The target is a PTS EIIA type-4 domain-containing protein from Solobacterium: MIGLIITGNGKFPEGVSSAVEILSGKLEAYETVSFLLEETVDQFINRLRTAIESMKQSGNILIMADVLDSTTYREACTLAKEYAAECNIDVVAGLNVGMVLQASMARSYIHNVNDLAALAVEAGHSQIVDFDEKLPDEDIA

The starting antibody Fv, numbered sequentially along each chain: VH: QVQLVQSGAEVKKPGASVKVSCKAFGYSKTFYFIHWVRQAPGQGLEWVGWILVKFNIINYAQKFQGRVTMTRDTSISTAYMELSRLRSDDTAVYYCARQDFVFFYLDIWGQGTMVTVSS VL: DIQMTQSPSSVSASVGDRVTIACRASESVFLFLNWYQQRPGKAPQLLIYAGITRASGVPSRFSGSGSGTDFTLTINSLQPEDFATYYCQQFGPFRVTFGGGTKLEIK

Co-folded model of the target and the binder:
């Protein structure tokens, strides 16, 4: 089973995970790593490394980060490269609840982490809409 | 504006095979699930399976394992379901339907394809 | 596979009535339960997803409730177009099961 690590600034990982558990129940092979206000970057990296170490025997880990090009995303990408000889790690950013839901469920039939990442990105985009885009009376054009 | 258009009705003899097509229009995404669901006359809905089109990943209902083959041609945005060794109780309307990524509902349905299996 | 038990199998009602349709799963499906309406000769149409959320364009007289194993579709103040067959559907663990259907007929 592909391991999932949810990482982000503050309590974002816990908040997203709380929403996912309401919708789908408790998840296995699933860790959260928050970058807290009072932490140094090195402390965050060590906790992210610990999460990776706890899951690397699966051979595949998808790390899902809150914000593109933030510390959480960049350090996840750095660690993914560092662990490349030991397991396949992919990283996605711009996390929302839809990405986590789809990725967590799809692990039962997707075993390649890059395919899971691509699916997660598509799922995330599907949940980003403006109110006017959802209004009724869409005609076939 | 997104729609699924299926191939026309088929009449087959027992033991033959049938291949139903499902062409997608108005899709801007490369990533979607196509489900196949059938309905015998006067009966309820019965799931046949799904295909995740981009990766050619397939899941068949156990009842159809060994008789159904789902394929796709991404160059023409078309999915196919082939059912072999047809029996009279395979007479049904066969629907294709698109799955939403997040909540796993079937939001867009094709018009259905009547498959009649008779001697 | 998760079994879906839908009741009643049919119901007769008049325009303006309130109707309740039940769906029970053999094990928890959390909120992964959807409802469809099928009018005679037509493909099914999504009504409710995630147990309680109305699909786009679905009138407010339709409401879904429940979670886990027990789900209900309620139609308040029936309209002539509501006489159809209704199906519940689950999608866990990546295998689909439909309920047996409930035919809503005019009295």
């Amino acid at each position: 089973m592909i391991g999932l690590i949810i990482t982000g600034n503050g309590k974002f990982p816990e908040g997203v995970s709380s929403a996912v558990e309401i919708l789908s129940g408790k998840l296995e092979a699933y860790e959260t790593v928050s970058f807290l206000l009072e932490e140094t970057v090195d402390q965050f990296i060590n906790r992210l490394r610990t999460a990776i170490e706890s899951m690397k025997q699966s051979g595949n880990i998808l790390i899902m980060a809150d914000v593109l090009d933030s510390t959480t995303y960049r350090e996840a990408c750095t660690l993914a490269k560092e662990y490349a000889a030991e397991c396949n790690i992919d990283v996605v950013a711009g996390l929302n609840v839809g990405m986590v839901l789809q990725a967590s469920m799809a692990r039962s039939y997707i075993h390649n982490v890059n395919d899971l990442a691509a699916l997660a990105v598509e799922a995330g985009h599907s949940q980003i809409v403006d109110f006017d885009e959802k209004l009724p009376d869409e005609d076939i054009a | 504006q997104v729609q699924l258009v299926q191939s026309g009705a088929e009449v087959k003899k027992p033991g033959a095979s049938v291949k139903v097509s499902c062409k997608a229009f108005g899709y801007s995404k490369t990533f979607y699930f196509i489900h196949w669901v059938r309905q015998a006359p006067g009966q309820g809905l019965e799931w046949v399976g799904w295909i995740l089109v981009k990766f050619n990943i397939i899941n068949y209902a156990q009842k159809f394992q060994g008789r159904v083959t789902m394929t796709r041609d991404t160059s023409i945005s078309t999915a196919y379901m082939e059912l072999s060794r047809l029996r009279s109780d395979d007479t049904a309307v066969y629907y294709c339907a698109r799955q939403d990524f997040v909540f796993f509902y079937l939001d867009i349905w094709g018009q259905g394809t009547m498959v009649t299996v008779s001697s | 596979d998760i079994q879906m038990t839908q009741s009643p199998s049919s119901v007769s009602a008049s325009v303006g009535d309130r109707v309740t349709i039940a769906c029970r799963a053999s094990e928890s499906v959390f909120l992964f339960l959807n409802w469809y309406q099928q009018r005679p000769g037509k493909a099914p149409q999504l009504l409710i997803y995630a147990g309680i959320t109305r699909a786009s364009g679905v009138p407010s007289r339709f409401s879904g409730s429940g979670s886990g194993t027990d789900f209900t579709l309620t139609i308040n103040s029936l309209q002539p177009e509501d006489f159809a067959t209704y199906y519940c559907q689950q999608f866990g663990p990546f295998r689909v099961t439909f309920g047996g259907g409930t035919k809503l007929e005019i009295k």

All structures and binding effects here are computed rather than measured, and may be mistaken.

## Variant 1

Heavy F101, in CDR-H3, rests against target E122 and A123. Does heavy F101Y retain, exceed or fall short of the starting design's binding?

Result: It is predicted to fall far short, and no reliable pose emerges. The added hydroxyl may lack room or a polar partner.

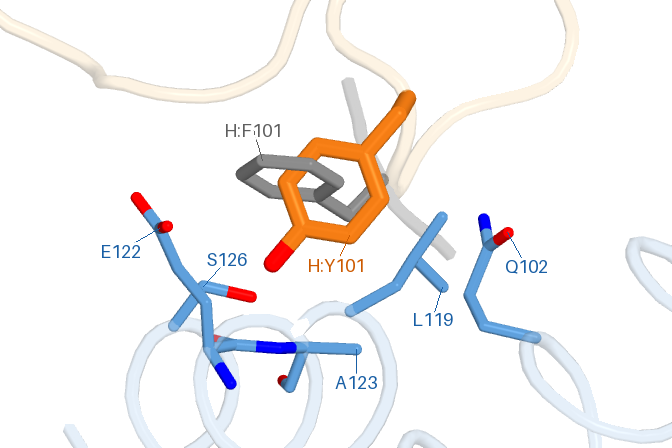
Heavy F101Y, old side chain gray and new orange, with target Q102, L119, E122, A123 and S126 in blue. Throughout, dashed lines are the polar contacts of just the one model drawn; a bond that most other predictions lack is treated as absent in the text.

## Variant 2

Heavy F31, in CDR-H1, touches target L119 and E122. Which way does affinity move with heavy F31W?

Result: Upward, by prediction, making this the running best. The pose shifts, and tryptophan also reaches target A118. Its larger ring probably covers more of this helix.

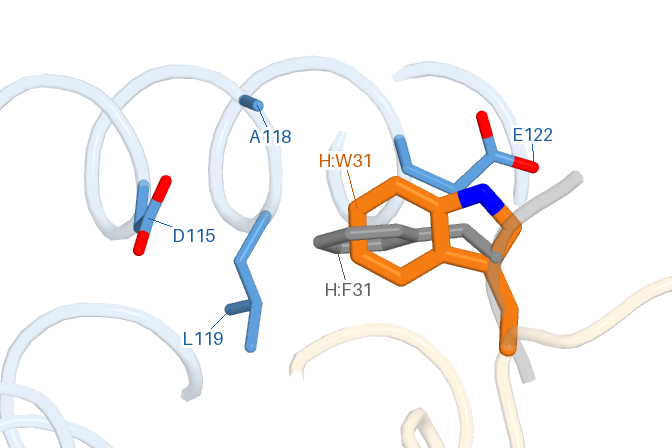
Heavy F31W beside target D115, A118, L119 and E122.

## Variant 3

Light F30, in CDR-L1, lies against target S24 and G25. Would light F30N hurt binding?

Result: Yes, it is predicted to hurt, so it is dropped. Asparagine hydrogen-bonds to the backbone of target S24, which alone apparently cannot replace the ring's packing.

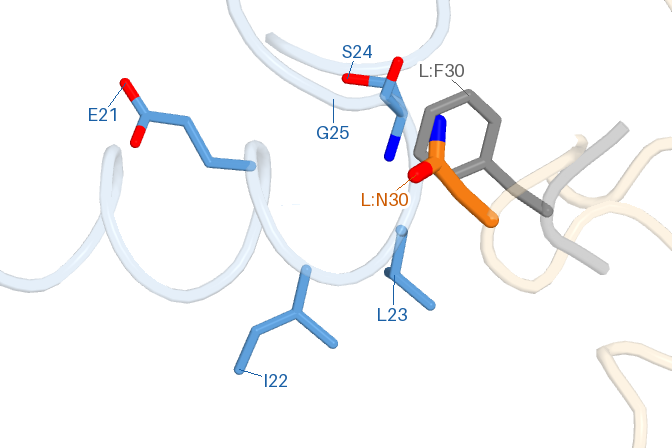
Light F30N beside target E21 through G25.

## Variant 4

Light F32 contacts target S24 and M105. Does light F32V match, beat or trail the running best?

Result: Predicted binding trails far behind, with no dependable pose. Valine is probably too short to span those two residues.

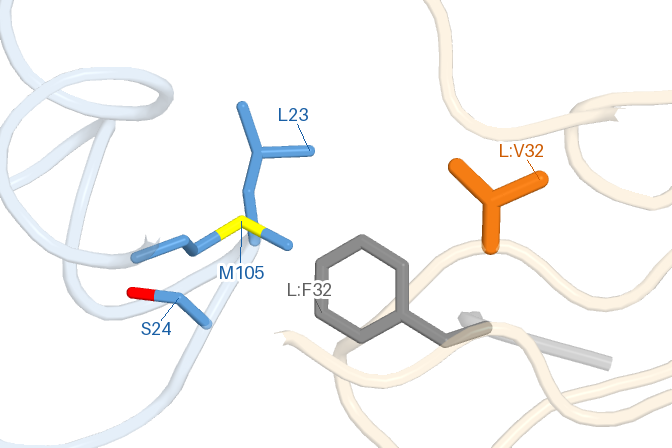
Light F32V with target L23, S24 and M105.

## Variant 5

Heavy L52 touches target Y109, heavy F104 meets target Q102 and M105, and light F30 covers target S24 and G25. Where does affinity go with heavy L52T and F104L plus light F30W?

Result: Sharply downward, as modelled. The pose is too uncertain to explain the loss, and all three are discarded.

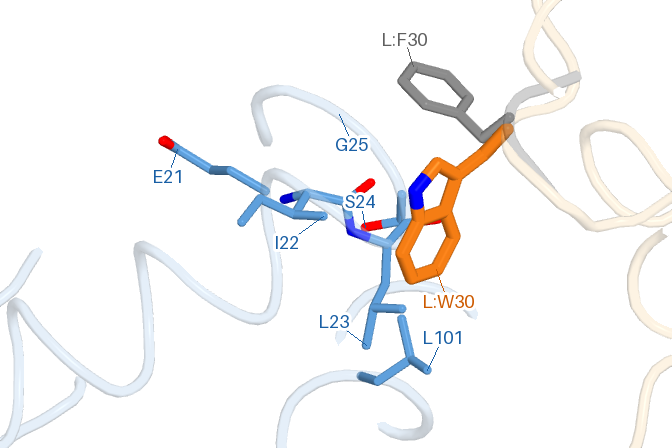
Light F30W, laid onto the earlier pose, with target E21 through G25 and L101.

## Variant 6

Heavy F101 contacts target L119, E122 and A123. Light F30 meets target S24 and G25, and light F94, in CDR-L3, target M105 and Y109. Would heavy F101L with light F30L and F94P weaken binding?

Result: No, little effect is expected, and the running best stands. In a shifted pose, each smaller side chain keeps some contacts, while heavy V102 reaches target G98, L101 and Q127, perhaps offsetting the losses.

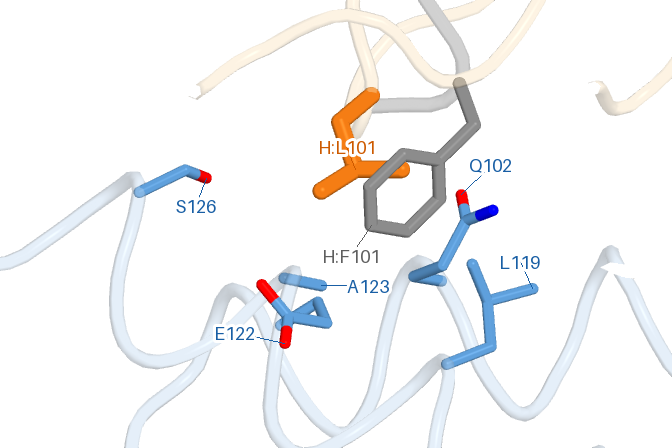
Heavy F101L with target Q102, L119, E122, A123 and S126.

## Variant 7

Heavy F33 touches target Y109, and light F94 target M105 and Y109. Heavy V102 meets target A123 and S126, its backbone hydrogen-bonding to target Q102. Do heavy F33Y and V102P with light F94P retain, exceed or fall short of the running best's binding?

Result: They far exceed it in prediction, and all are carried forward. Heavy Y33 adds a hydrogen bond to target Y109, which light P94 still touches. Heavy P102 keeps the backbone bond and nestles against target Q102 and S126. The new bond and stiffer loops may both help, but no substitution is isolated.

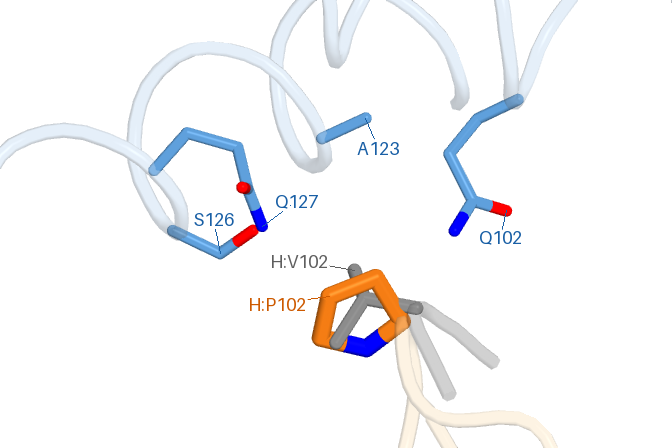
Heavy V102P with target Q102, A123, S126 and Q127.

## Variant 8

Light L31 makes no lasting target contact. Which way does affinity move with light L31M?

Result: Predicted affinity stays about level, so leucine remains. Methionine does not engage the target either.

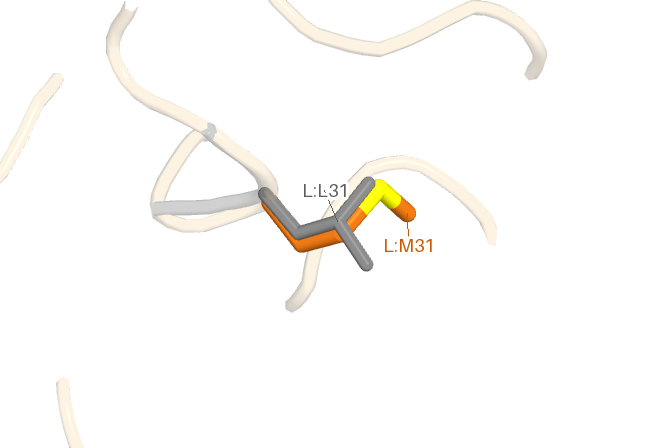
Light L31M, with no target residue close enough to draw.

## Variant 9

Light G92, in CDR-L3, has no regular partner on the target. Would light G92K hurt binding?

Result: No, no real effect is predicted, and it is not adopted. Lysine finds no steady partner, although light P94 now touches target S108.

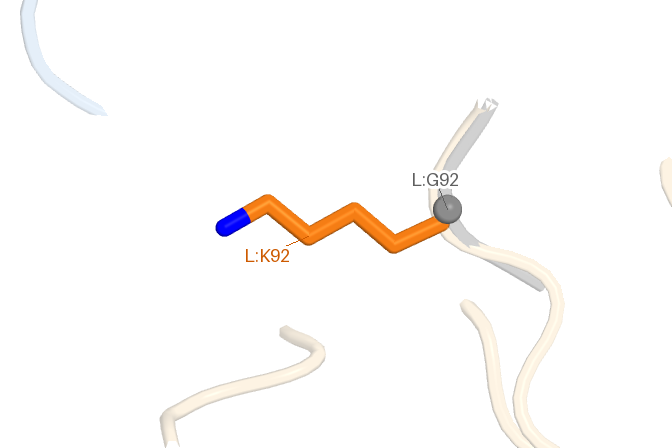
Light G92K, with no target residue within drawing range.

## Variant 10

Heavy F55, in CDR-H2, touches target I110 and D115. Heavy P102 meets target Q102 and S126, and light F32 target S24 and M105. Do heavy F55Y and P102G with light F32D match, beat or trail the running best?

Result: They trail it badly in computed binding. The pose shifts and gains hydrogen bonds, including one from heavy Y55 to the backbone of target D115, but light D32 disengages. Losing that ring, as in variant 4, and loosening CDR-H3 may outweigh those bonds.

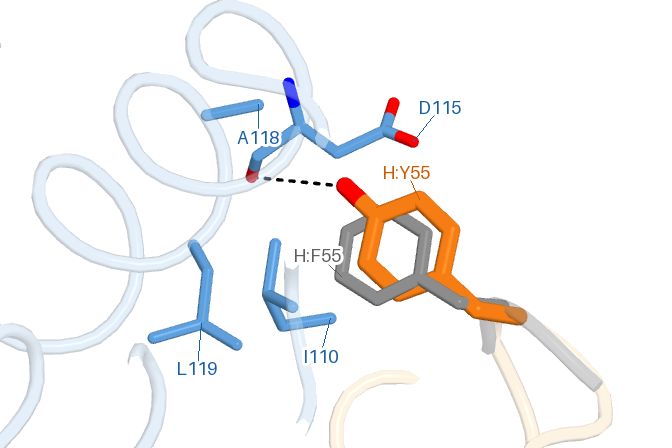
Heavy F55Y with target I110, D115, A118 and L119.

## Variant 11

Light R95, in CDR-L3, lacks consistent target contact. Where does affinity go with light R95T?

Result: Essentially nowhere, by prediction, so arginine stays. Threonine is equally unengaged, suggesting that this charge matters little.

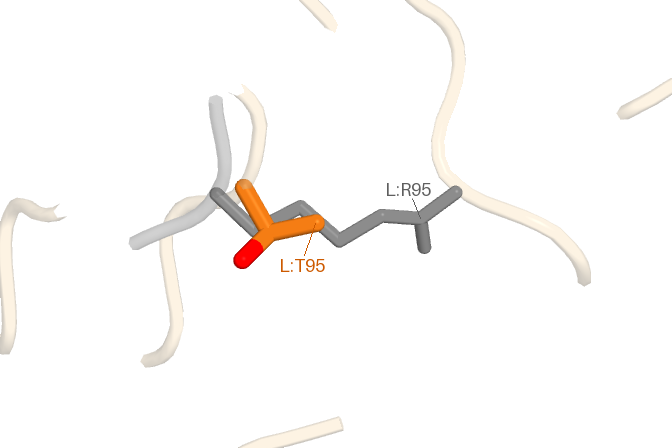
Light R95T, with no target residue near enough to show.

## Variant 12

Heavy F101 contacts target Q102, L119, E122 and A123, and light F30 target L23 through G25. Heavy V53 and light L31 have no steady partners. Would heavy V53I and F101L with light F30N and L31M hurt binding?

Result: No, modelled binding is similar, and the running best holds. The pose shifts, and heavy L101 takes over the backbone bond to target Q102. Light N30 and M31 hydrogen-bond to the target's backbone, and heavy K29 forms a salt bridge with target E122. These gains may offset the cost light F30N shows alone.

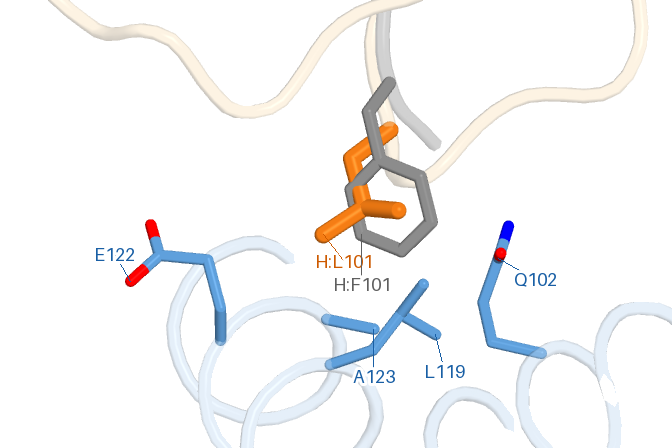
Heavy F101L with target Q102, L119, E122 and A123.

## Variant 13

Heavy W31 covers target A118, L119 and E122, heavy W50 target Y109, and heavy F55 target I110 and D115. Do heavy W31H, W50F and F55N retain, exceed or fall short of the running best's binding?

Result: They are predicted to fall far short. In the altered pose, heavy F50 still meets target Y109, but heavy H31 keeps only target E122, adding a hydrogen bond, and heavy N55 merely grazes target L119. Lost nonpolar coverage is a plausible cause.

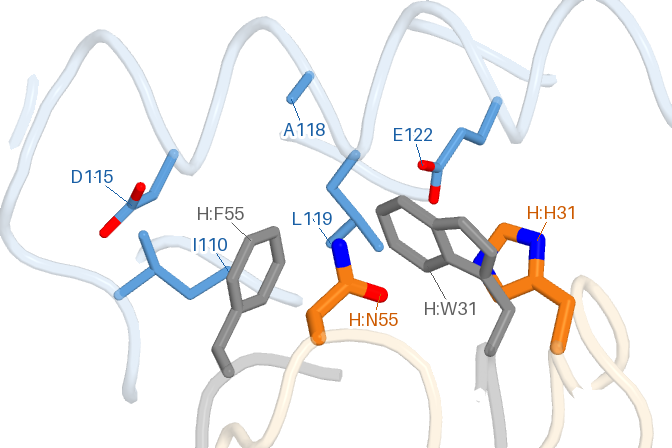
Heavy W31H and F55N with target I110, D115, A118, L119 and E122.

## Variant 14

Heavy P102 sits against target Q102 and S126, while light F30 and F32 together cover target L23 through G25 and M105. Which way does affinity move with heavy P102T plus light F30T and F32N?

Result: Steeply downward, in prediction. The binder shifts, and heavy T102 hydrogen-bonds to target Q127. Light T30 loses contact, and light N32 only brushes target M105. Small polar side chains probably cannot fill in for the rings, though losing proline may also matter.

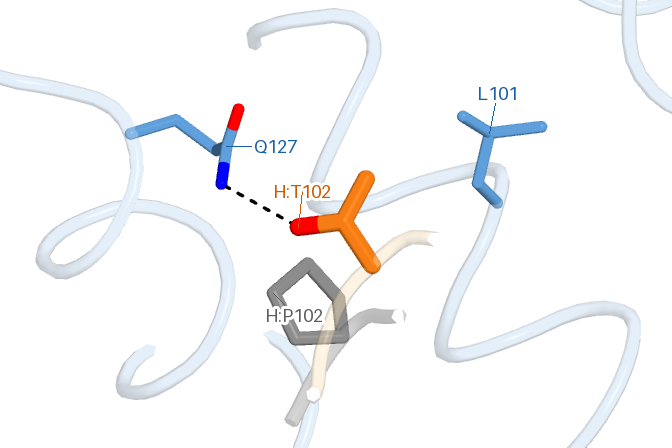
Heavy P102T with target L101 and Q127, the old binder laid onto the new pose.

## Variant 15

Heavy F55 meets target I110 and D115, heavy F104 target Q102 and M105, and light F30 target L23 through G25. Would heavy F55D and F104N with light F30I hurt binding?

Result: Yes, a large loss is predicted. The pose moves, light I30 disengages, and heavy N104 trades its packing for a hydrogen bond to target S24. Heavy D55 lands near target E122, so charge repulsion may compound the loss of three rings.

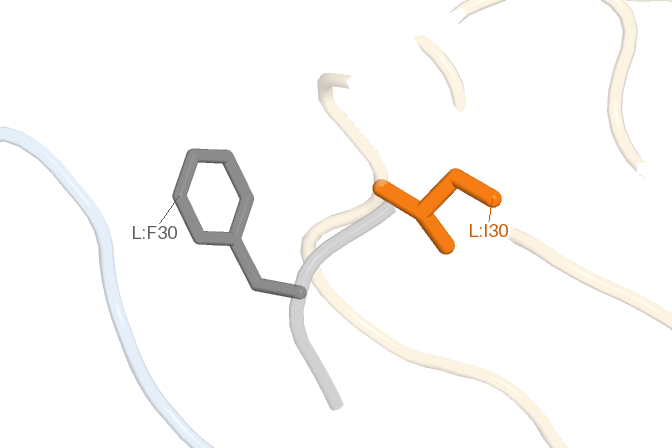
Light F30I, the old binder laid onto the new pose, with no target residue close enough to draw.

## Variant 16

Heavy L52, in CDR-H2, only skims target Y109, while heavy S28 and light F91 and G92 make no lasting contact. Do heavy S28T and L52F with light F91N and G92K match, beat or trail the running best?

Result: They beat it in predicted binding, and all are kept. Heavy F52 lies against target Y109 and L119, and heavy F55 also reaches the latter. Light K92 grazes target S24, while heavy T28 and light N91 remain unengaged. The new ring is a plausible contributor, but it is never tested alone.

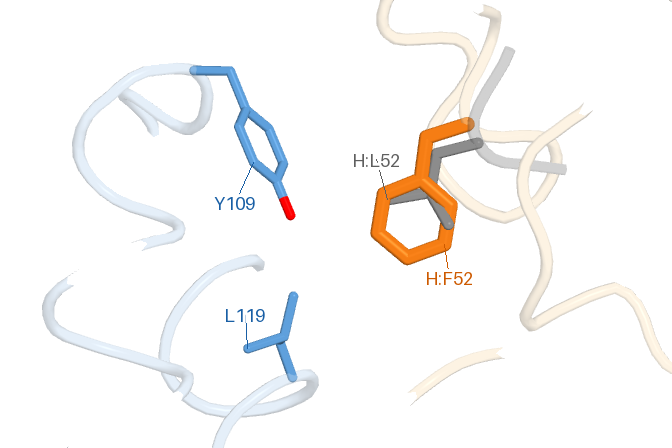
Heavy L52F with target Y109 and L119.

## What the target wants

Variant 16 is the overall best, predicted to bind far better than the start. It carries heavy S28T, F31W, F33Y, L52F and V102P, and light F91N, G92K and F94P.

Its sequence: VH: QVQLVQSGAEVKKPGASVKVSCKAFGYTKTWYYIHWVRQAPGQGLEWVGWIFVKFNIINYAQKFQGRVTMTRDTSISTAYMELSRLRSDDTAVYYCARQDFPFFYLDIWGQGTMVTVSS VL: DIQMTQSPSSVSASVGDRVTIACRASESVFLFLNWYQQRPGKAPQLLIYAGITRASGVPSRFSGSGSGTDFTLTINSLQPEDFATYYCQQNKPPRVTFGGGTKLEIK

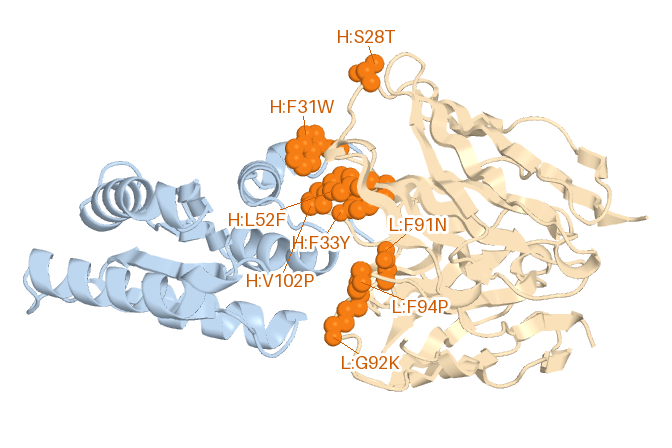
The final complex, target pale blue and binder pale orange, with side chains changed from the start as orange spheres.

The predictions favor broad aromatic coverage of this largely helical site. Tryptophan at heavy 31, over target A118, L119 and E122, is the only gain shown by a lone substitution. Heavy Y33, W50, F52 and I57 surround target Y109, with heavy F55 covering target I110, D115 and L119. Heavy F104 and light F32 meet target M105, and light F30 covers target L23 through G25.

Heavy 101 suits phenylalanine, with leucine tolerated in combinations. Prolines at heavy 102 and light 94 are favored together with heavy Y33. Lone substitutions at light 31, 92 and 95 change little.

The predictions argue against tyrosine at heavy 101, a small residue at light 32, and possibly negative charge near target E122. Replacing contacting rings with small polar side chains is generally disfavored, even when new hydrogen bonds appear.